# Reading an antibody interface with an allene oxide cyclase barrel-like protein

The starting design is an antibody Fv that sits across the strands and adjoining loops of its target, an allene oxide cyclase barrel-like domain-containing protein from Thermomonospora. Every structure and binding effect here is computed rather than measured.

Target sequence: MTDAELLRLVRTAFQVHDPPPESVPAAARAAFRLREPDAALAGLVRDGDDEALPALRGDGTRLLVFAGGGLTVEVEVTGGEQVYQIAGQLLPPAHARVRVRHTDGELDGRAGPAGQFVVDGVPAGLISLLFRLPDDSSVVTSWIRL

Starting design: VH: QVQLQESGPGLVKPSETLSLTCTVSGFSVSSYSLHWVRQAPGKGLEWLGVIYYDGTTYYNTPFTSRLTISVDTSKNQFSLKLSSVTAADTAVYYCARAGRFTIAHWGQGTLVTVSS VL: EIVLTQSPDFQSVTPKEKVTITCRASQSVSKVLHWYQQKPDQSPKLLIKHANTLQSGIPSRFSGSGSGTDFTLTINSLEAEDAATYYCQQPFVSSFTFGQGTKLEIK

Predicted structure:
């Protein structure tokens, strides 16, 4: 990939500042799936909990569910204005390596055999999660804005 | 309103099977991970097992040969069977529902005594 | 199999003092560790999730810290109602282990 192509992809993925979340993901997903060509996409299927406590948004907690590639990932985002904690549950439960990808780099994490993981220090902005499973398959989530 | 309630015999004879039912309201048993935890008198909490909403079960190692956790979706209940009980199985038994990642909702507990 | 070892097993404490309870895991659980409070004749109650996140409705005098194998629950300015047994618990591996408990009593 040339520097010009990479710059164009990065610009496309992150210049769409205020549109609805679904208008950003196509370009961003394509760019990141090309970096991980064998990764299956887990798309966002739920943002918030229909039966969740109404105060969850008021206490800085956001609930997300991603599904695809034979995996469901339930995610809780907790935090302040610029730095977040991500806690997640893989279903079915599985050990995995976890990467939180963001505009300025990546953060590493690990899900144990019960499928749970926690990653601190996640910056605000667009992020995606990448999971490497025990069979060497990979699952990548759609992008979300924190 | 999430509620869980244990029911079953309070007295079980040695070598028999301890059988408990947890009746739930405010949620579906098919939508959450469900746990059994016990506490012998004067002792700490001992995790027994979990059943996930896809039917997958994990049991604490000492109980793998004796413990069965199952779900009855039509009655919105889940159950515990612990075979070949001894006096060491005397405890308060709690059923519980996982929250997102924690065991956040607990029943009141029911004492089961194993005695002749 | 992960063993969680708490310290101390028992502590008699004076109101308004700072209390520290530790939990050590036999192998890393990352930050996947929770703290529960159990008062006599009551079901356990979640205090802190993921090592350091205070559960909604829990007083701010409670806090948690740690990662990997070493974790701490702190009660800053103890209240009489905090007399209880405290348990750490890990769901990082499929055994969902509890620590043996730490009983706090008021002097």
């Amino acid at each position: 990939m040339t520097d010009a192509e990479l710059l164009r992809l990065v610009r496309t993925a992150f210049q769409v500042h205020d549109p609805p979340p679904e208008s950003v993901p196509a370009a961003a997903r394509a760019a990141f799936r090309l970096r991980e060509p064998d990764a299956a996409l887990a798309g966002l299927v739920r943002d918030g909990d229909d039966e969740a406590l109404p105060a969850l948004r008021g206490d800085g907690t956001r609930l997300l569910v991603f599904a695809g590639g034979g995996l469901t990932v339930e995610v809780e985002v907790t935090g302040g204005e610029q730095v977040y904690q991500i806690a997640g549950q893989l279903l079915p439960p599985a050990h995995a390596r976890v990467r939180v990808r963001h505009t300025d780099g990546e953060l590493d994490g690990r899900a144990g055999p019960a499928g749970q993981f926690v990653v601190d220090g996640v910056p605000a902005g667009l992020i995606s999660l990448l999971f490497r499973l025990p069979d060497d398959s990979s699952v990548v989530t759609s992008w979300i804005r924190l | 309103q999430v509620q869980l309630q244990e029911s079953g015999p309070g007295l079980v004879k040695p070598s028999e099977t301890l059988s408990l039912t947890c009746t739930v309201s405010g949620f579906s048993v098919s939508s959450y991970s469900l746990h059994w935890v016990r506490q012998a008198p004067g002792k700490g909490l001992e995790w027994l097992g979990v059943i996930y909403y896809d039917g997958t079960t994990y049991y604490n190692t000492p109980f793998t040969s004796r413990l069965t956790i199952s779900v009855d979706t039509s009655k919105n209940q889940f159950s515990l069977k612990l075979s070949s009980v001894t006096a060491a199985d005397t405890a308060v038994y709690y059923c519980a529902r996982a929250g997102r990642f924690t065991i956040a909702h607990w029943g009141q507990g029911t004492l089961v005594t194993v005695s002749s | 199999e992960i063993v969680l070892t708490q310290s101390p097993d028992f502590q008699s404490v004076t109101p308004k003092e700072k209390v520290t309870i530790t939990c050590r895991a036999s192998q890393s659980v990352s930050k996947v560790l929770h703290w529960y409070q159990q008062k006599p004749d009551q079901s356990p109650k979640l205090l802190i999730k993921h090592a350091n996140t205070l559960q909604s409705g829990i007083p701010s005098r409670f806090s948690g810290s740690g990662s990997g194998t070493d974790f701490t629950l702190t009660i800053n300015s103890l209240e009489a109602e905090d007399a209880a047994t405290y348990y750490c618990q890990q769901p990082f591996v499929s055994s969902f282990t509890f620590g043996q408990g730490t009983k706090l009593e008021i002097k």

Numbering is sequential along each chain. At the centre, heavy-chain Phe101 lies against target residues 74–76, 87–89 and Gln116. To one side, heavy-chain Tyr52 covers target Leu91 and Pro93, while light-chain Phe92 rests along target Arg110, Ala111 and Gly112. Heavy-chain Arg100, light-chain Lys49 and light-chain Lys31 form salt bridges with target Glu74, Glu76 and Asp120, respectively.

Each design is compared with its parent, the best design so far, and its changes carry forward only if it becomes the new parent.

## The central strands and their neighbouring loops

Q: What happens with heavy-chain Phe101Tyr/light-chain Phe92Trp?

A: Predicted binding is far weaker, and the antibody cannot be placed reliably. In the parent, these phenylalanines lie against target Gly88 and Gly112, respectively. Larger side chains may fit poorly so near the backbone, but their effects cannot be separated.

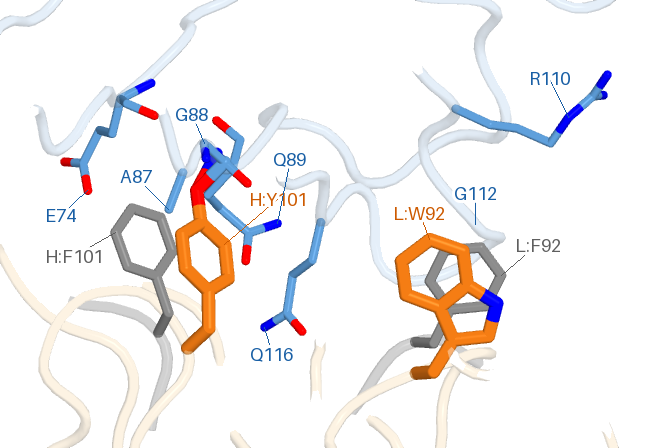
Heavy-chain Phe101Tyr/light-chain Phe92Trp near target Gly88, Gly112 and Gln116, with old side chains gray, new ones orange and target residues blue. Only one of the repeated predictions is pictured each time, with dashes for its possible hydrogen bonds; the description keeps to bonds found in a majority of the models.

Q: How does light-chain Asn52Thr/Val93Ser fare?

A: It is predicted to bind better and becomes the parent. Light-chain Thr52 still grazes target Gln85 but no longer Asp120. Light-chain Ser93 only brushes target Pro113 and Ala114, where valine leaned on the proline. Heavy-chain Arg100 leaves target Leu63, and heavy-chain Tyr58 gains a hydrogen bond to the target's Pro113 backbone. That bond may help, though neither change can be credited alone.

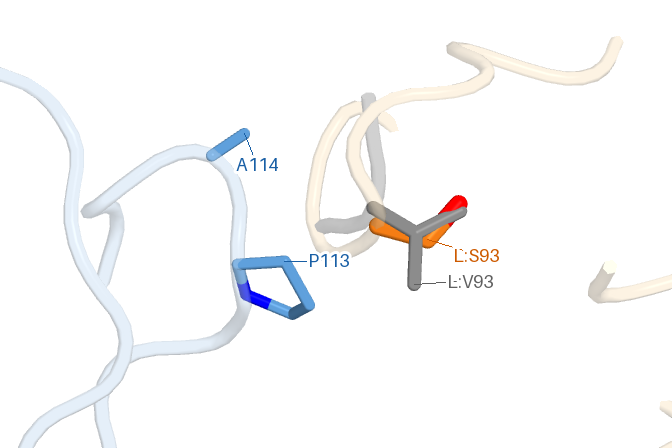
Light-chain Val93Ser beside target Pro113 and Ala114.

Q: What follows from heavy-chain Phe101Ser/light-chain His50Gln?

A: The modelled interaction gets much weaker. Both original rings touched target Ala87 on the central strands. With them gone, the antibody sits differently, the serine just reaching target Pro93 and the glutamine target Pro92.

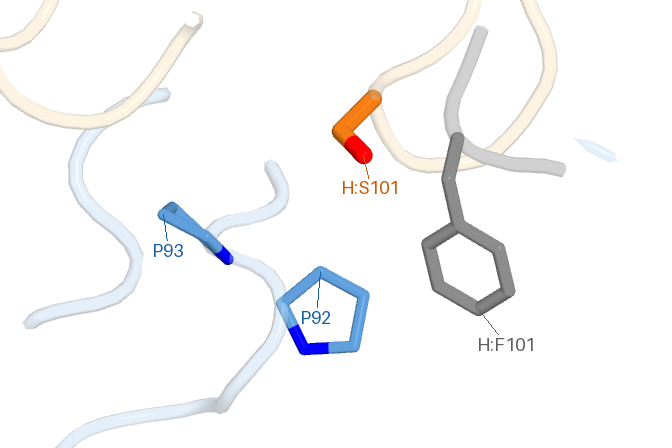
Heavy-chain Phe101Ser near target Pro92 and Pro93, with the parent laid onto the new pose.

Q: And heavy-chain Arg100Lys/light-chain Phe92Asn?

A: This design is predicted to bind far worse, with no dependable placement. Lysine keeps the charge that paired with target Glu74, but asparagine lacks the ring that covered target residues 110–112. Either change could contribute.

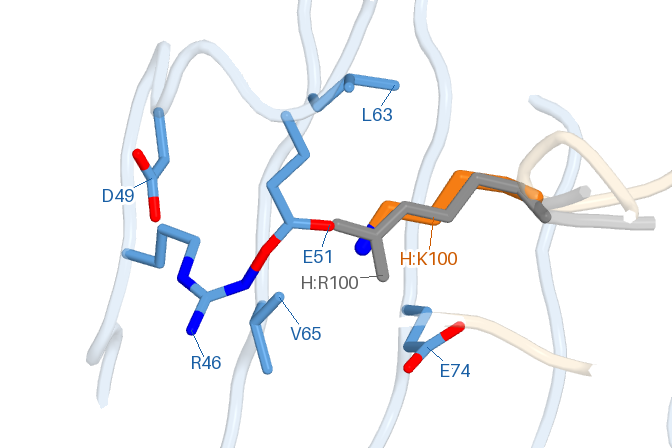
Heavy-chain Arg100Lys among target Arg46, Leu63 and Glu74.

Q: What does heavy-chain Tyr32Asn/Phe101Arg do?

A: Predicted binding is weaker. Heavy-chain position 32 has no lasting contact before or after. The arginine forms a salt bridge with target Glu74 but gives up target Glu76, Ala87 and Gly88, suggesting that the charge pair does not repay the lost packing.

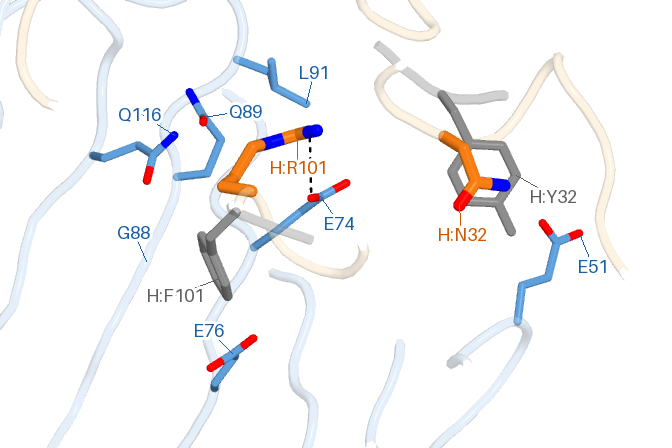
Heavy-chain Tyr32Asn/Phe101Arg with target Glu74, Gln89 and Gln116.

Q: How about heavy-chain Tyr52Arg/Phe101His?

A: It is predicted to bind worse. The arginine only skims target Gln89 and Leu91, where tyrosine covered Leu91 and Pro93. The histidine keeps target Ala87, Gly88 and Gln116 but loses Glu76, Gln89 and the backbone hydrogen bond to Gln116. Thinner packing may outweigh a new salt bridge from heavy-chain Arg100 to target Glu76.

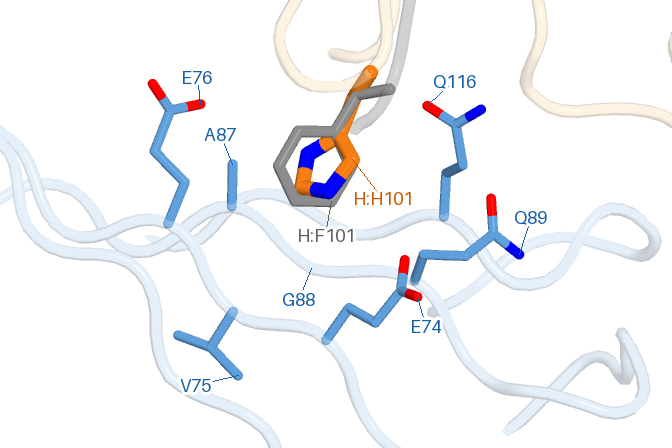
Heavy-chain Phe101His against target Ala87, Gly88 and Gln116.

Q: Where does heavy-chain Asp54Ala/Phe101Trp lead?

A: The modelled interaction gets weaker. The tryptophan spreads across the central strands and hydrogen-bonds to target Glu76, while the alanine loses only aspartate's faint contact with target Pro92 and Pro93. The contacts do not explain the decline.

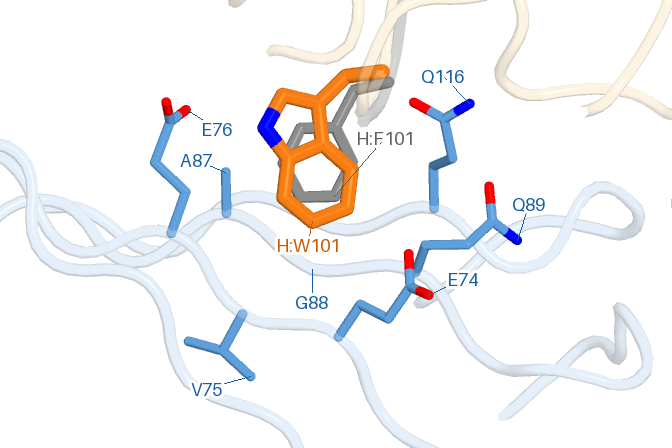
Heavy-chain Phe101Trp against target Glu74, Glu76 and Gly88.

## The Arg110–Ala114 stretch and the wider site

Q: What comes of light-chain Lys31His/Phe92His?

A: Predicted binding is much weaker, and no trustworthy pose emerges. The lysine touched target Val118 and paired with Asp120, a role that mostly uncharged histidine probably fills poorly. Histidine is also more polar than the phenylalanine that lay over target Gly112.

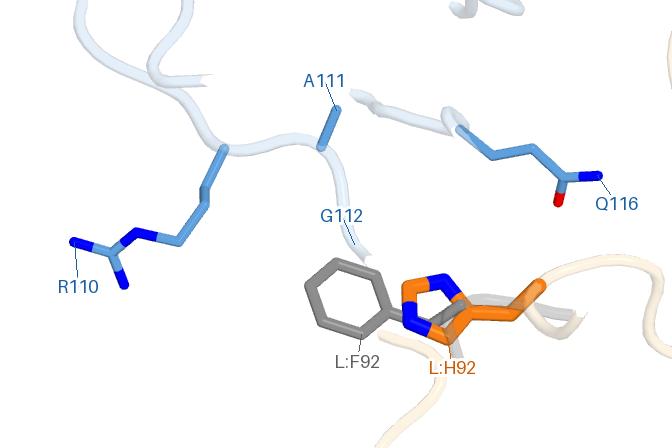
Light-chain Phe92His near target Arg110, Ala111 and Gly112.

Q: What does light-chain Phe92Ser do on its own?

A: The design is predicted to bind far worse, and its position becomes uncertain. The phenylalanine covered target residues 110–112 while its backbone hydrogen-bonded to that of target Ala114. Serine has the same backbone groups, so the missing ring is the likely cause.

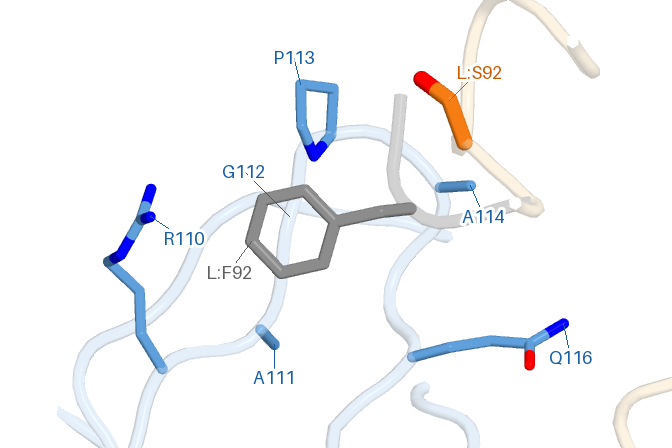
Light-chain Phe92Ser laid onto the parent's pose, beside target Arg110, Gly112 and Ala114.

Q: How does heavy-chain Tyr32Asp compare?

A: Predicted binding is about the same, so the parent stays. Neither side chain engages the target steadily. Hydrogen bonds from heavy-chain Tyr58 to target Pro113 and light-chain Thr53 to target Gln85 disappear at little apparent cost.

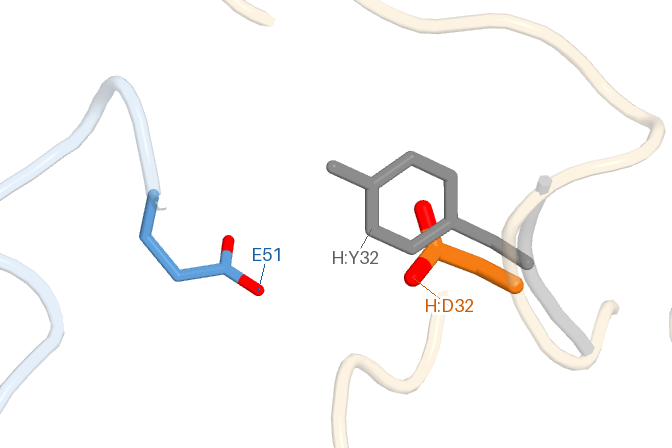
Heavy-chain Tyr32Asp with target Glu51.

Q: What about heavy-chain Phe101Pro/light-chain Val32Met?

A: The modelled interaction is essentially unchanged, and the parent stays. Of the phenylalanine's partners, proline keeps only target Gln116. Methionine retains valine's contacts with target Gln116 and Phe117 and adds Val118. That extra reach or a stiffer loop may compensate; either way, an aromatic ring at heavy-chain 101 is not indispensable.

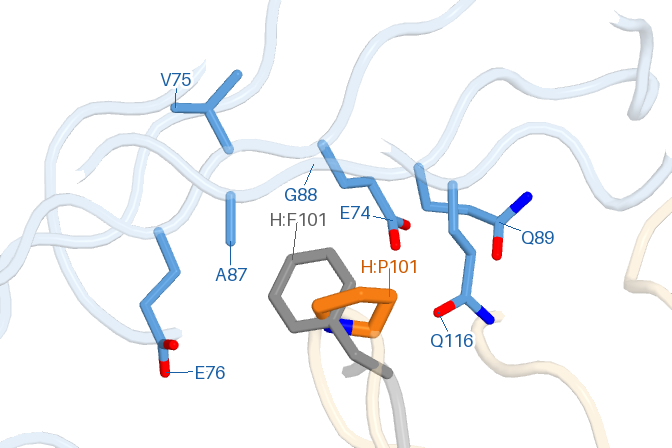
Heavy-chain Phe101Pro near target Ala87, Gly88 and Gln116.

Q: What results from heavy-chain Phe101Lys/light-chain Phe92Asn?

A: Predicted binding is far weaker, with no settled pose. The rings over target Gly88 and Gly112 both give way to polar side chains. The result resembles light-chain Phe92Ser, though the lysine's share is unknown.

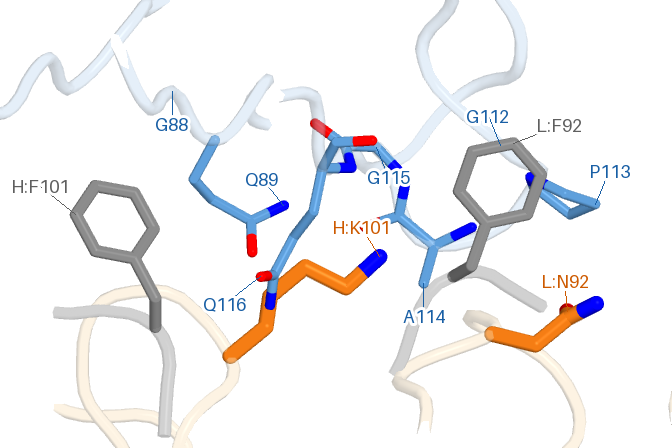
Heavy-chain Phe101Lys/light-chain Phe92Asn laid onto the parent's pose, near target Gly88, Gly112 and Gln116.

Q: And heavy-chain Phe101Tyr/light-chain Phe92Leu?

A: This pair is predicted to bind much worse. The tyrosine keeps most central contacts and adds a hydrogen bond to the target's Glu76 backbone. The leucine holds target Gly112 but loses Arg110, Ala111 and the backbone bond to Ala114. This suggests that the stretch favors a flat ring over a branched hydrophobic group, although the tyrosine may also cost something.

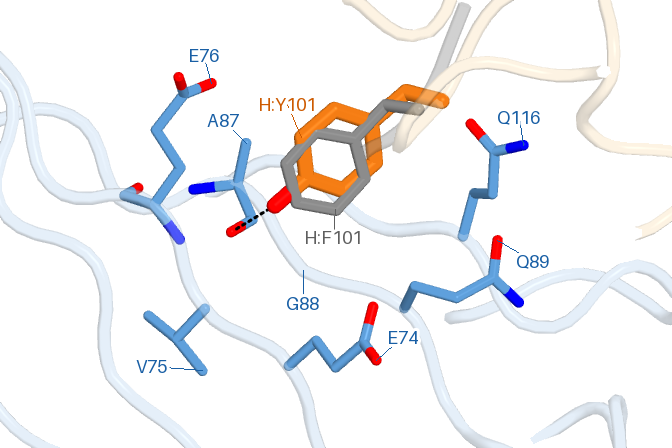
Heavy-chain Phe101Tyr against target Glu76, Gly88 and Gln89.

## The Leu91–Pro93 patch and the rim

Q: What is the effect of heavy-chain Tyr52Phe?

A: Predicted binding is stronger, and this design becomes the parent. The ring still covers target Leu91 and Pro93, a nonpolar patch that plausibly suits it better without the hydroxyl. Nearby, heavy-chain Tyr53 settles against target Glu74, heavy-chain Tyr58 nestles against target Pro113 and Ala114, and heavy-chain Arg100 is no longer near the like charge of target Arg46.

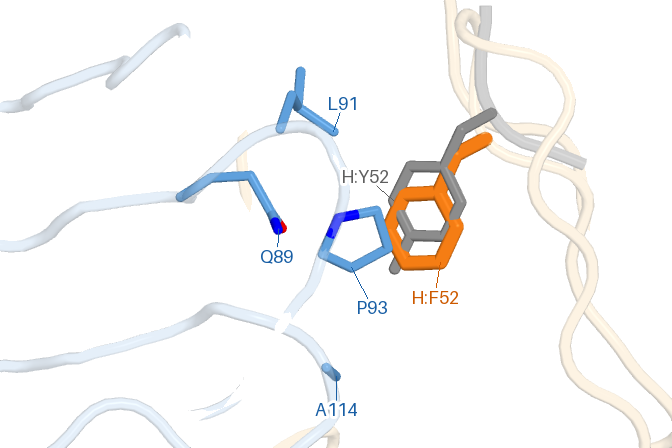
Heavy-chain Tyr52Phe beside target Leu91 and Pro93.

Q: How does light-chain Ser28Asp fare?

A: It is predicted to bind about as well and is not kept. A glancing contact with target Arg110 becomes a salt bridge, while heavy-chain Tyr58 loses its packing against target Pro113. The bridge may only just repay the cost of stripping water from its charges.

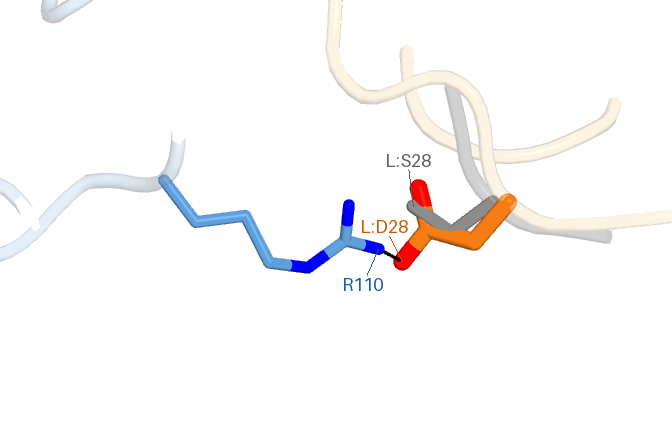
Light-chain Ser28Asp beside target Arg110.

Q: What happens with heavy-chain Tyr58Leu/light-chain Pro91Thr?

A: The modelled interaction gets stronger, and both changes are kept. The leucine retains target Ala114 but gives up Pro93 and Pro113, including the hydrogen bond. The threonine hydrogen-bonds to target Gln116, which proline simply rested against. Heavy-chain Phe101 shifts its packing from target Gln116 toward Glu74 and Val75. The new bond and this reseating may explain the gain, but neither change is tested alone.

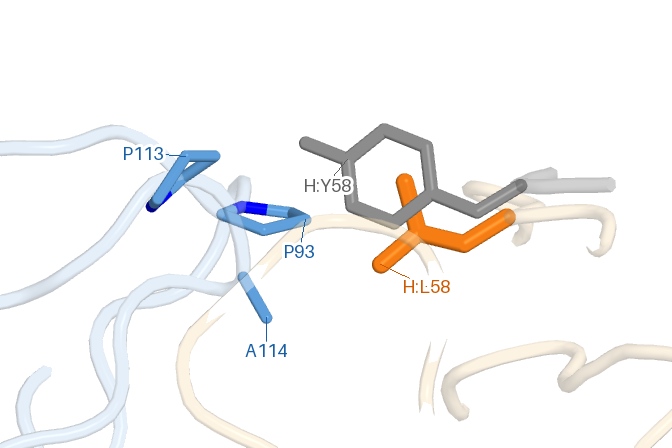
Heavy-chain Tyr58Leu near target Pro93, Pro113 and Ala114.

## The interface as a whole

The best design carries heavy-chain Tyr52Phe/Tyr58Leu and light-chain Asn52Thr/Pro91Thr/Val93Ser. It is predicted to bind far better than the start, with a confidently modelled interface.

Final design: VH: QVQLQESGPGLVKPSETLSLTCTVSGFSVSSYSLHWVRQAPGKGLEWLGVIFYDGTTLYNTPFTSRLTISVDTSKNQFSLKLSSVTAADTAVYYCARAGRFTIAHWGQGTLVTVSS VL: EIVLTQSPDFQSVTPKEKVTITCRASQSVSKVLHWYQQKPDQSPKLLIKHATTLQSGIPSRFSGSGSGTDFTLTINSLEAEDAATYYCQQTFSSSFTFGQGTKLEIK

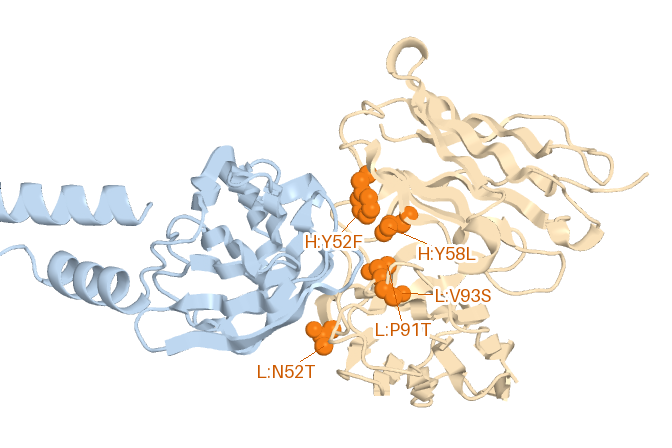
The final complex, with the target pale blue, the binder pale orange and side chains that differ from the start as orange spheres.

The predictions favor phenylalanine at three positions: light-chain 92 along target residues 110–113, heavy-chain 101 on the central strands, and heavy-chain 52 over target Leu91 and Pro93. Around them, the favored design uses small hydrogen-bonding side chains, with light-chain Thr91 meeting target Gln116 and light-chain Thr52 and Thr53 meeting target Gln85. It sets nonpolar heavy-chain Leu58 against target Ala114 and keeps light-chain Lys31 and Lys49 opposite target Asp120 and Glu76.

Above all, the predictions argue against replacing light-chain Phe92, since every design that does so is predicted to bind far worse. Changing heavy-chain Phe101 is also risky: only proline, paired with light-chain Val32Met, holds level. An added salt bridge or hydrogen bond is not reason enough to expect stronger binding, especially when packing is lost in exchange.